Mutating a nanobody against a DUF488 domain-containing protein

The target is a DUF488 domain-containing protein from Actinomycetes: MKPHSLIGMGYEGVEDIASFLRRVQAYNVSTIVDVRLNPISRKRGFSKTALGNALADAGVAYVHARELGNPKWNRPGFAGPHDELVAARAMYEKAIDSADADARLDEIAATASDGIVALLCFEADEFRCHRYVLLDRLRSGRGMPAGIA

The starting nanobody, numbered sequentially along its chain, is: QVQLVESGGGLVQAGGSLRLSCAASGRTFSTLIMGWFRQAPGKEREFVAAIYPRGRTTYYADSVKGRFTISRDNAKNTVYLQMNSLKPEDTAVYYCAAMQDLLRAYDDPENYDYWGQGTQVTVSS

Folding the sequences together gives this model.
């Protein structure tokens, strides 16, 4: 298996779905795992059904993992000062401390052995998105290599 | 949306080989986990093998490891099961199946969304 099997991707600042798909294909992503709690977007093409169909047409698998979502009340802390960011990450870690979330994480690791998996949420800055916590957890807890994206 | 049609079943002597094919029609074959299951008379449907979308990850039931090989050709929308060193215990109807949610258990038939009609494999002693 390739050492770069897991990356993160955000669509903040991406012009349209076609531009996003070009990036997905340029990084050879095989599977998008959508970690938004509610996969709804005002940006055209990025709500669950439209995004999933566009990815499927491009030969990219799409799965929504609601169990790995970040609650709405916890999102402002990710955009806040350092102390609020640390607290928001800690709260997110508690939110995913469950058997259901662990099962999804194990299945992400299994899928990543088949091809490159990208964890999808909105934020362009990965350090300001709950996907940062997921990437760290998969890399440290399941021995997954760091992605290049 | 995905239709699956198995072929290649038949009668074979113990120790022989068969290759099953499953042709998929419809969109998005290359994004699915594909699986083979089997059901012998009077028994529950059981997991045989699974293959992930890119073909790099495969799993096998213990009873068939080393004898069966699952593969896929995404250009032809086809999944295969090469069955070698066949035993009378392999006699069953073999089903091709497909699963959209890659983050579910590959060996649980309830997680598979699309199923073929089945093809009979009979292994005589």
């Amino acid at each position: 298996m390739k050492p770069h099997s897991l990356i993160g991707m955000g669509y903040e600042g991406v012009e349209d779905i076609a531009s996003f798909l070009r990036r997905v294909q340029a990084y050879n992503v095989s599977t998008i795992v959508d970690v938004r709690l509610n996969p709804i977007s005002r940006k055209r093409g990025f709500s669950k059904t439209a995004l999933g169909n566009a990815l499927a047409d491009a030969g990219v698998a799409y799965v929504h993992a609601r169990e790995l979502g970040n609650p709405k009340w916890n999102r402002p802390g990710f955009a806040g000062p350092h102390d609020e960011l640390v607290a928001a990450r800690a709260m997110y870690e508690k939110a995913i401390d469950s058997a259901d979330a662990d099962a999804r994480l194990d299945e992400i690791a299994a899928t990543a052995s088949d091809g490159i998996v990208a964890l999808l949420c909105f934020e362009a800055d990965e350090f300001r998105c709950h996907r940062y916590v997921l990437l760290d957890r998969l890399r440290s807890g399941r021995g997954m290599p760091a992605g290049i994206a | 949306q995905v239709q699956l049609v198995e072929s290649g079943g038949g009668l074979v002597q113990a120790g022989g080989s068969l290759r099953l094919s499953c042709a998929a029609s419809g969109r998005t074959f290359s994004t699915l986990i594909m699986g083979w299951f089997r059901q012998a008379p009077g028994k529950e449907r059981e997991f045989v093998a699974a293959i992930y979308p890119r073909g790099r990850t495969t799993y096998y039931a213990d009873s068939v490891k080393g004898r069966f090989t699952i593969s896929r050709d995404n250009a032809k929308n086809t999944v295969y099961l090469q069955m070698n060193s066949l035993k009378p215990e392999d006699t069953a109807v073999y089903y091709c199946a497909a699963m959209q949610d890659l983050l579910r258990a590959y060996d649980d038939p309830e997680n598979y969304d699309y199923w073929g009609q089945g093809t009979q494999v009979t292994v005589s002693s």

All structures and binding outcomes here are computed predictions about the interface, and none has been tested by experiment.

What happens when the nanobody takes Asp101Arg and Leu102Thr together in CDR3? It is predicted to bind much more weakly, and the starting design remains the parent sequence. Asp101 forms a salt bridge with target Arg104 and Leu102 rests against target Ala61 and Val63, whereas the mutant cannot be placed reliably. Charge repulsion and lost hydrophobic contact are both plausible causes, which this step cannot separate.

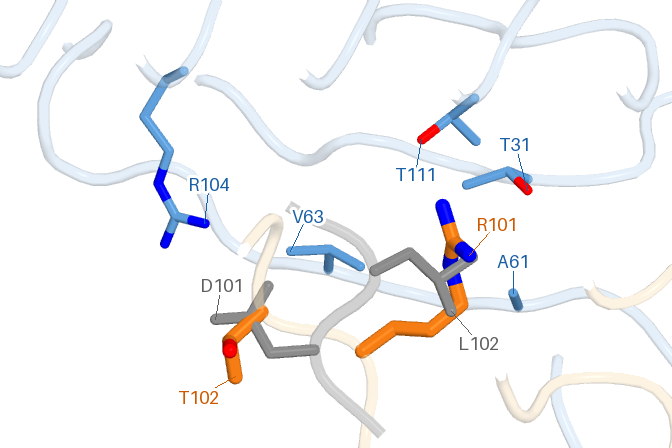
Asp101Arg and Leu102Thr are overlaid on the parent pose near target Ala61, Val63 and Arg104, with old side chains gray, new ones orange and target residues blue. Each close-up shows one of several predicted models, with close polar atoms joined by dashes; the description keeps to bonds found in a majority of the models.

How does Leu102Trp fare alone? Predicted binding is far weaker, so the mutation is dropped. Leucine's fit against target Ala61 and Val63 gives way to an uncertain binding arrangement. Tryptophan is also hydrophobic, which suggests that its size or shape is the difficulty.

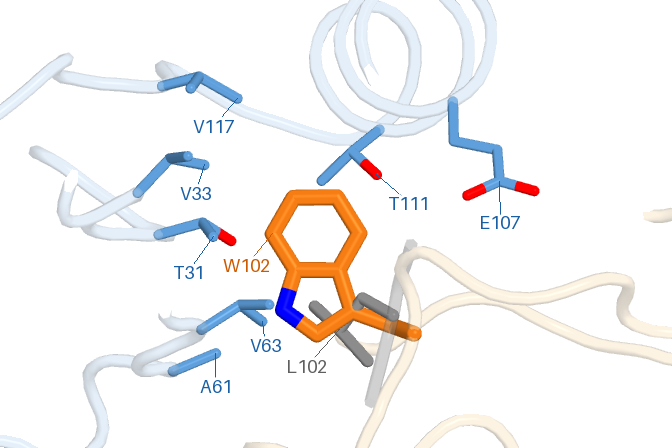
Leu102Trp is overlaid on the parent pose beside target Val33, Ala61 and Val63.

What does Arg56Tyr do in CDR2? This variant is predicted to bind much more weakly and is set aside. Arg56 lies against target Asp114 and hydrogen-bonds with it through both backbone and side chain. With tyrosine no dependable pose emerges, perhaps because a rigid ring cannot reproduce arginine's flexible reach.

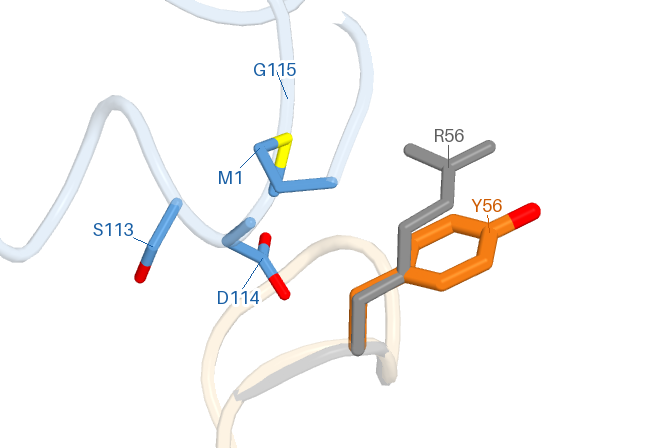
Arg56Tyr is overlaid on the parent pose near target Ser113, Asp114 and Gly115.

What follows from pairing Asp101Thr with Leu103Val? The pair is predicted to bind more weakly and is not kept. Thr101 loses the salt bridge to target Arg104 and finds no lasting partner. Leu103 nestles among target Val33, Val63, Arg104, Glu107 and Ile108; the shorter valine retains most of these but misses Val33. Nanobody Leu102 also loses target Val63. Either mutation could be responsible.

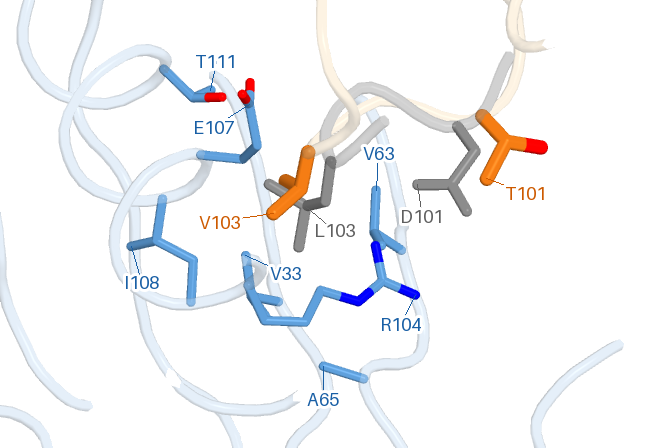
Asp101Thr and Leu103Val are shown with target Val33, Val63, Arg104 and Ile108.

How does Thr28Leu in CDR1 affect binding? The nanobody is predicted to bind more tightly, and this becomes the parent sequence. Threonine sits against Ala56 on a target helix, while leucine only grazes it, so the contacts do not explain the gain.

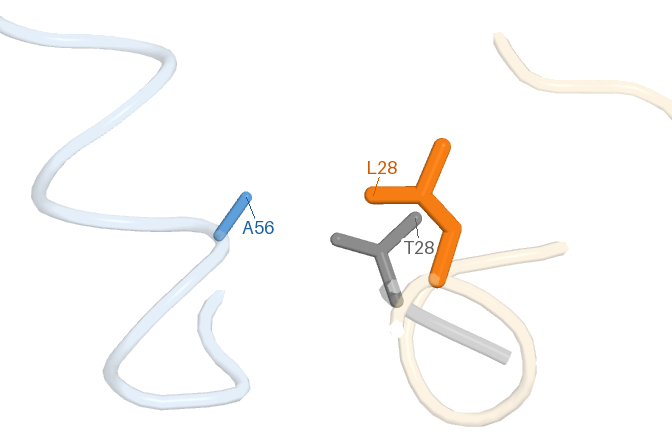
Thr28Leu is shown beside target Ala56.

With Leu28 in place, what does Arg56Gly do? Much weaker binding is predicted, and arginine stays. In the parent sequence, Arg56 engages target Asp114, despite lying near the like charge of target Lys2. The mutant adopts a different pose, with the Gly56 backbone bonding to target Asp106. Together with the tyrosine result, this suggests that arginine helps hold CDR2 at Asp114.

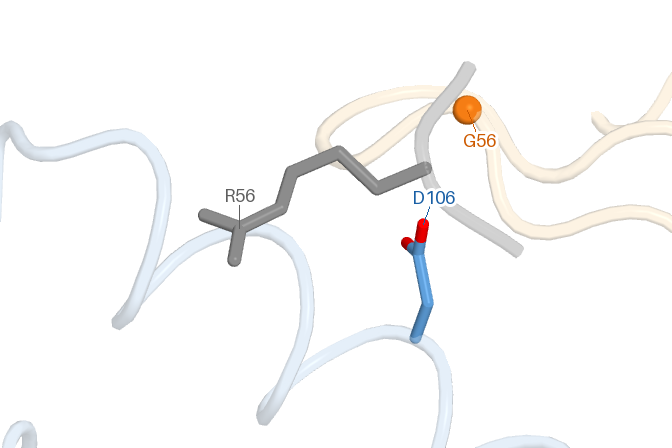
Arg56Gly is shown near target Asp106, with the parent nanobody overlaid on the variant's pose.

What comes of Thr31Ile in CDR1? It is predicted to bind about as tightly as the parent sequence, which is retained. Both side chains meet target Gly59, Val60 and Ala61, and isoleucine also reaches Ala56. The threonine hydroxyl seems dispensable, and the added contact brings no evident benefit.

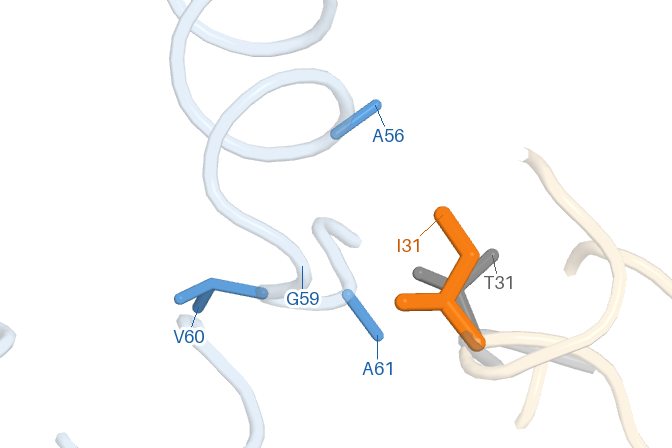
Thr31Ile is shown with target Ala56, Gly59, Val60 and Ala61.

How does CDR3 respond to Leu103Trp? The variant is predicted to bind far more weakly and is discarded. Leucine occupies the patch around target Val33, Val63 and Ile108, with its backbone bonded to target Arg104. Tryptophan yields no trustworthy pose, probably because its double ring is too large for that space.

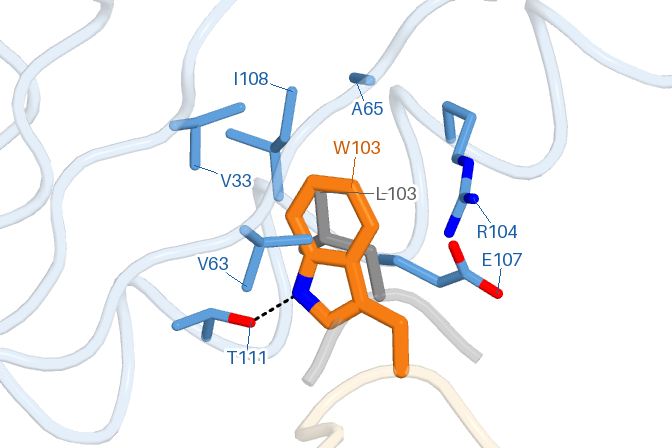
Leu103Trp is shown among target Val33, Val63, Arg104, Glu107 and Ile108.

And what of Leu103Ser? It too is predicted to bind far more weakly, so leucine remains. The model finds no reliable placement, and a small polar serine could hardly replace leucine against target Val33, Val63 and Ile108. The site appears to need a hydrophobic side chain of moderate size.

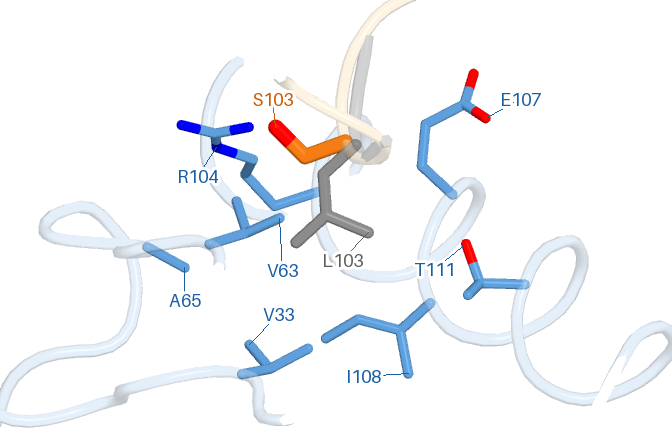
Leu103Ser is overlaid on the parent pose among target Val33, Val63 and Ile108.

What is the effect of Thr57Tyr in CDR2? Predicted binding weakens greatly, leaving the parent sequence unchanged. Tyrosine keeps the backbone bond to target Asp114 and adds contact with Ser113, but the bond from threonine's side chain to the Asp114 backbone disappears. Both residues carry a hydroxyl, yet tyrosine's probably sits too far out to serve.

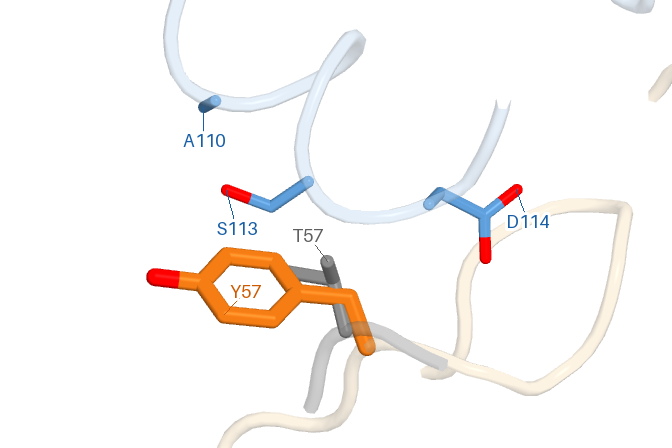
Thr57Tyr is shown with target Ala110, Ser113 and Asp114.

What happens when Tyr52Trp in CDR2 accompanies Gln100Arg in CDR3? The pair is predicted to bind more tightly, and both join the parent sequence. Tyr52 contacts target Ala110, Thr111 and Asp114; tryptophan keeps the latter two and adds a hydrogen bond to Thr111. Nanobody Thr57 also gains a bond to the target Ala110 backbone. Position 100 only brushes target Val63 before and after. The contacts point toward tryptophan, but neither mutation is tested alone.

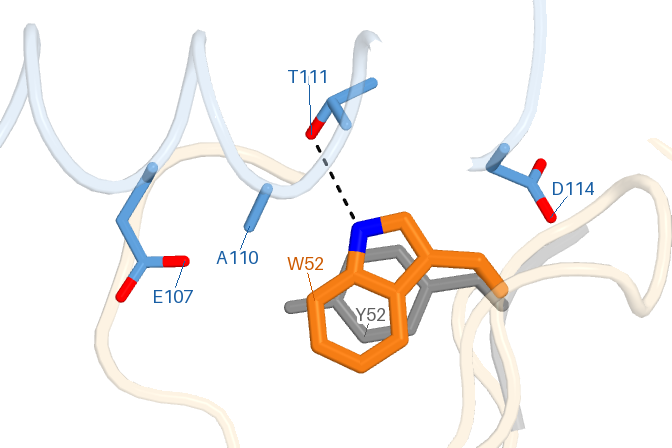
Tyr52Trp is shown with target Ala110, Thr111 and Asp114.

How does Arg54Ser in CDR2 compare with this parent sequence? It is predicted to bind much more weakly and is rejected. Arginine lies along target Ser30 and Asp114, whereas serine trades that packing for extra hydrogen bonds to Asp114. Elsewhere, nanobody Gly55 loses its bond to target Asp114, Thr57 its bond to target Ala110, and Leu102 its contact with target Ala61. The wider losses apparently outweigh the local gains.

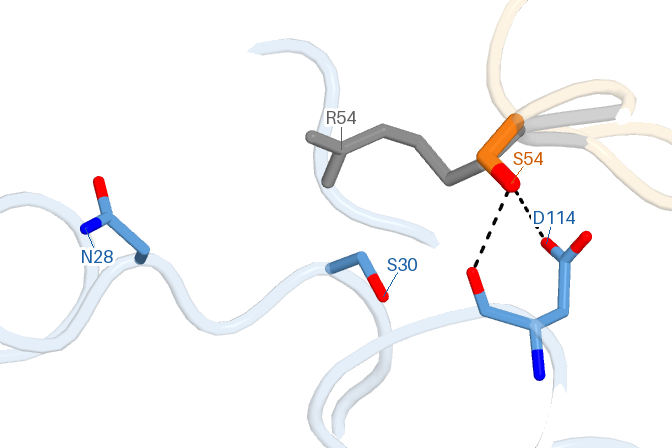
Arg54Ser is shown near target Asn28, Ser30 and Asp114.

What about Arg54Lys? Predicted binding is essentially unchanged, and the parent sequence keeps arginine. Lysine preserves the contacts with target Ser30 and Asp114, including the backbone hydrogen bond. A long, positively charged side chain seems sufficient beside this acidic residue.

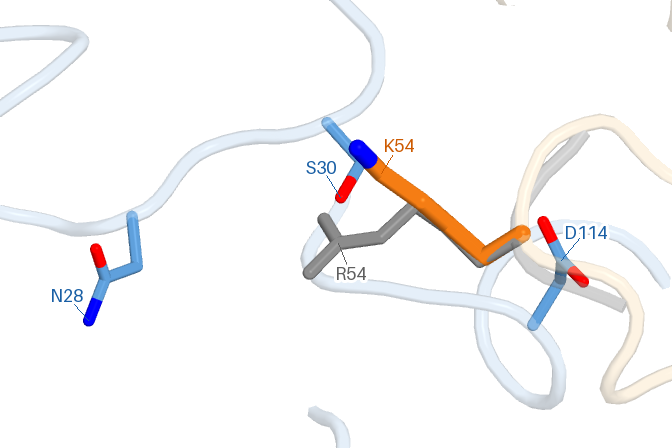
Arg54Lys is shown near target Asn28, Ser30 and Asp114.

What results from combining Arg54Leu and Leu103Ile? This nanobody is predicted to bind far more weakly, so neither mutation carries forward. Leu54 holds target Asp114 but loses Ser30, and nanobody Thr57 no longer rests against Asp114. Ile103 keeps leucine's partners and adds target Ala65, while nanobody Leu102 gains contact and a backbone bond with target Thr111. The losses cluster in CDR2, casting suspicion on Arg54Leu, although the step does not clear isoleucine.

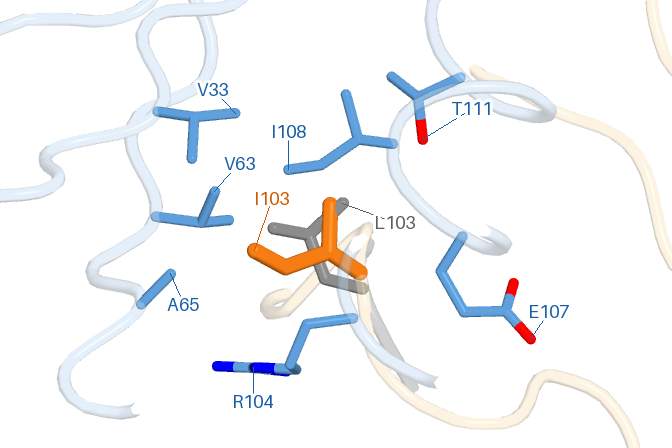
Leu103Ile is shown among target Val33, Val63, Ala65 and Ile108.

What does Tyr59Arg do in CDR2? The variant is predicted to bind more tightly and becomes the parent sequence. Both residues make only glancing contact with target Ala110. Nanobody Arg54, however, gains a hydrogen bond to the backbone of target Gly59, so the benefit may be indirect.

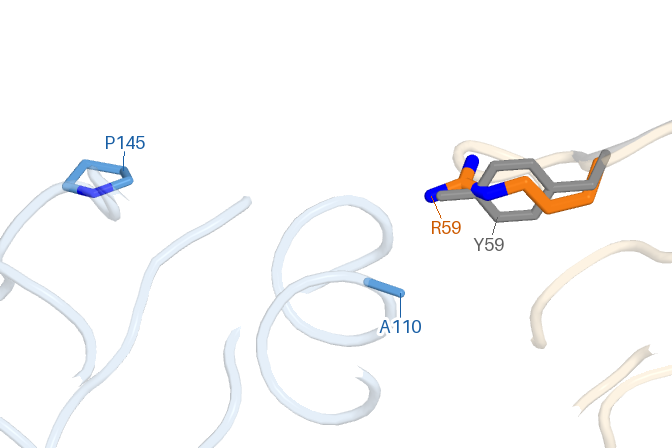
Tyr59Arg is shown with target Ala110 and Pro145.

The best design overall carries Thr28Leu, Tyr52Trp, Tyr59Arg and Gln100Arg. Its interface is modelled with confidence, and it is predicted to bind much more tightly than the starting nanobody.

Its sequence is: QVQLVESGGGLVQAGGSLRLSCAASGRLFSTLIMGWFRQAPGKEREFVAAIWPRGRTTRYADSVKGRFTISRDNAKNTVYLQMNSLKPEDTAVYYCAAMRDLLRAYDDPENYDYWGQGTQVTVSS

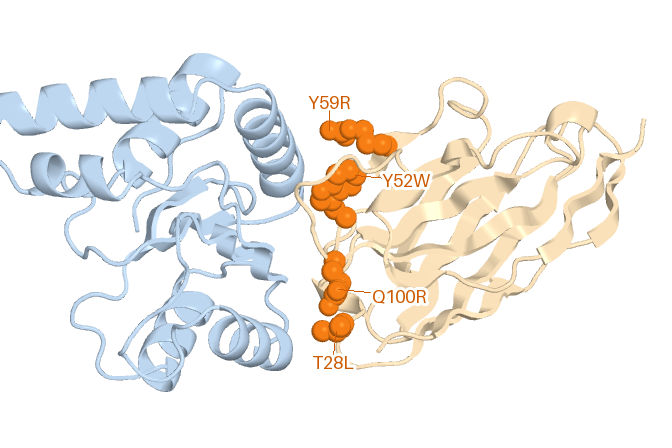
The final complex shows the target in pale blue and the nanobody in pale orange, with mutated side chains as orange spheres.

For this target, the predictions favor a binder that holds two neighboring sites. In CDR3, they favor leucines at 102 and 103 against the hydrophobic surface of target Val33, Ala61, Val63 and Ile108, with an acidic residue at 101 facing target Arg104. In CDR2, they favor backbone hydrogen bonds from residues 54 to 57 to target Asp114, supported by arginine or lysine at 54, arginine at 56 and threonine at 57. Trp52, introduced alongside Arg100, adds a bond to target Thr111.

Around these sites, nanobody Arg27 forms a salt bridge with target Asp57, position 31 accepts threonine or isoleucine, and Leu28 and Arg59 are favored despite little direct contact. The predictions disfavor bulky rings at nanobody positions 56, 57, 102 and 103, very small side chains at 54, 56 and 103, and, on the evidence of paired mutations only, giving up the negative charge at 101.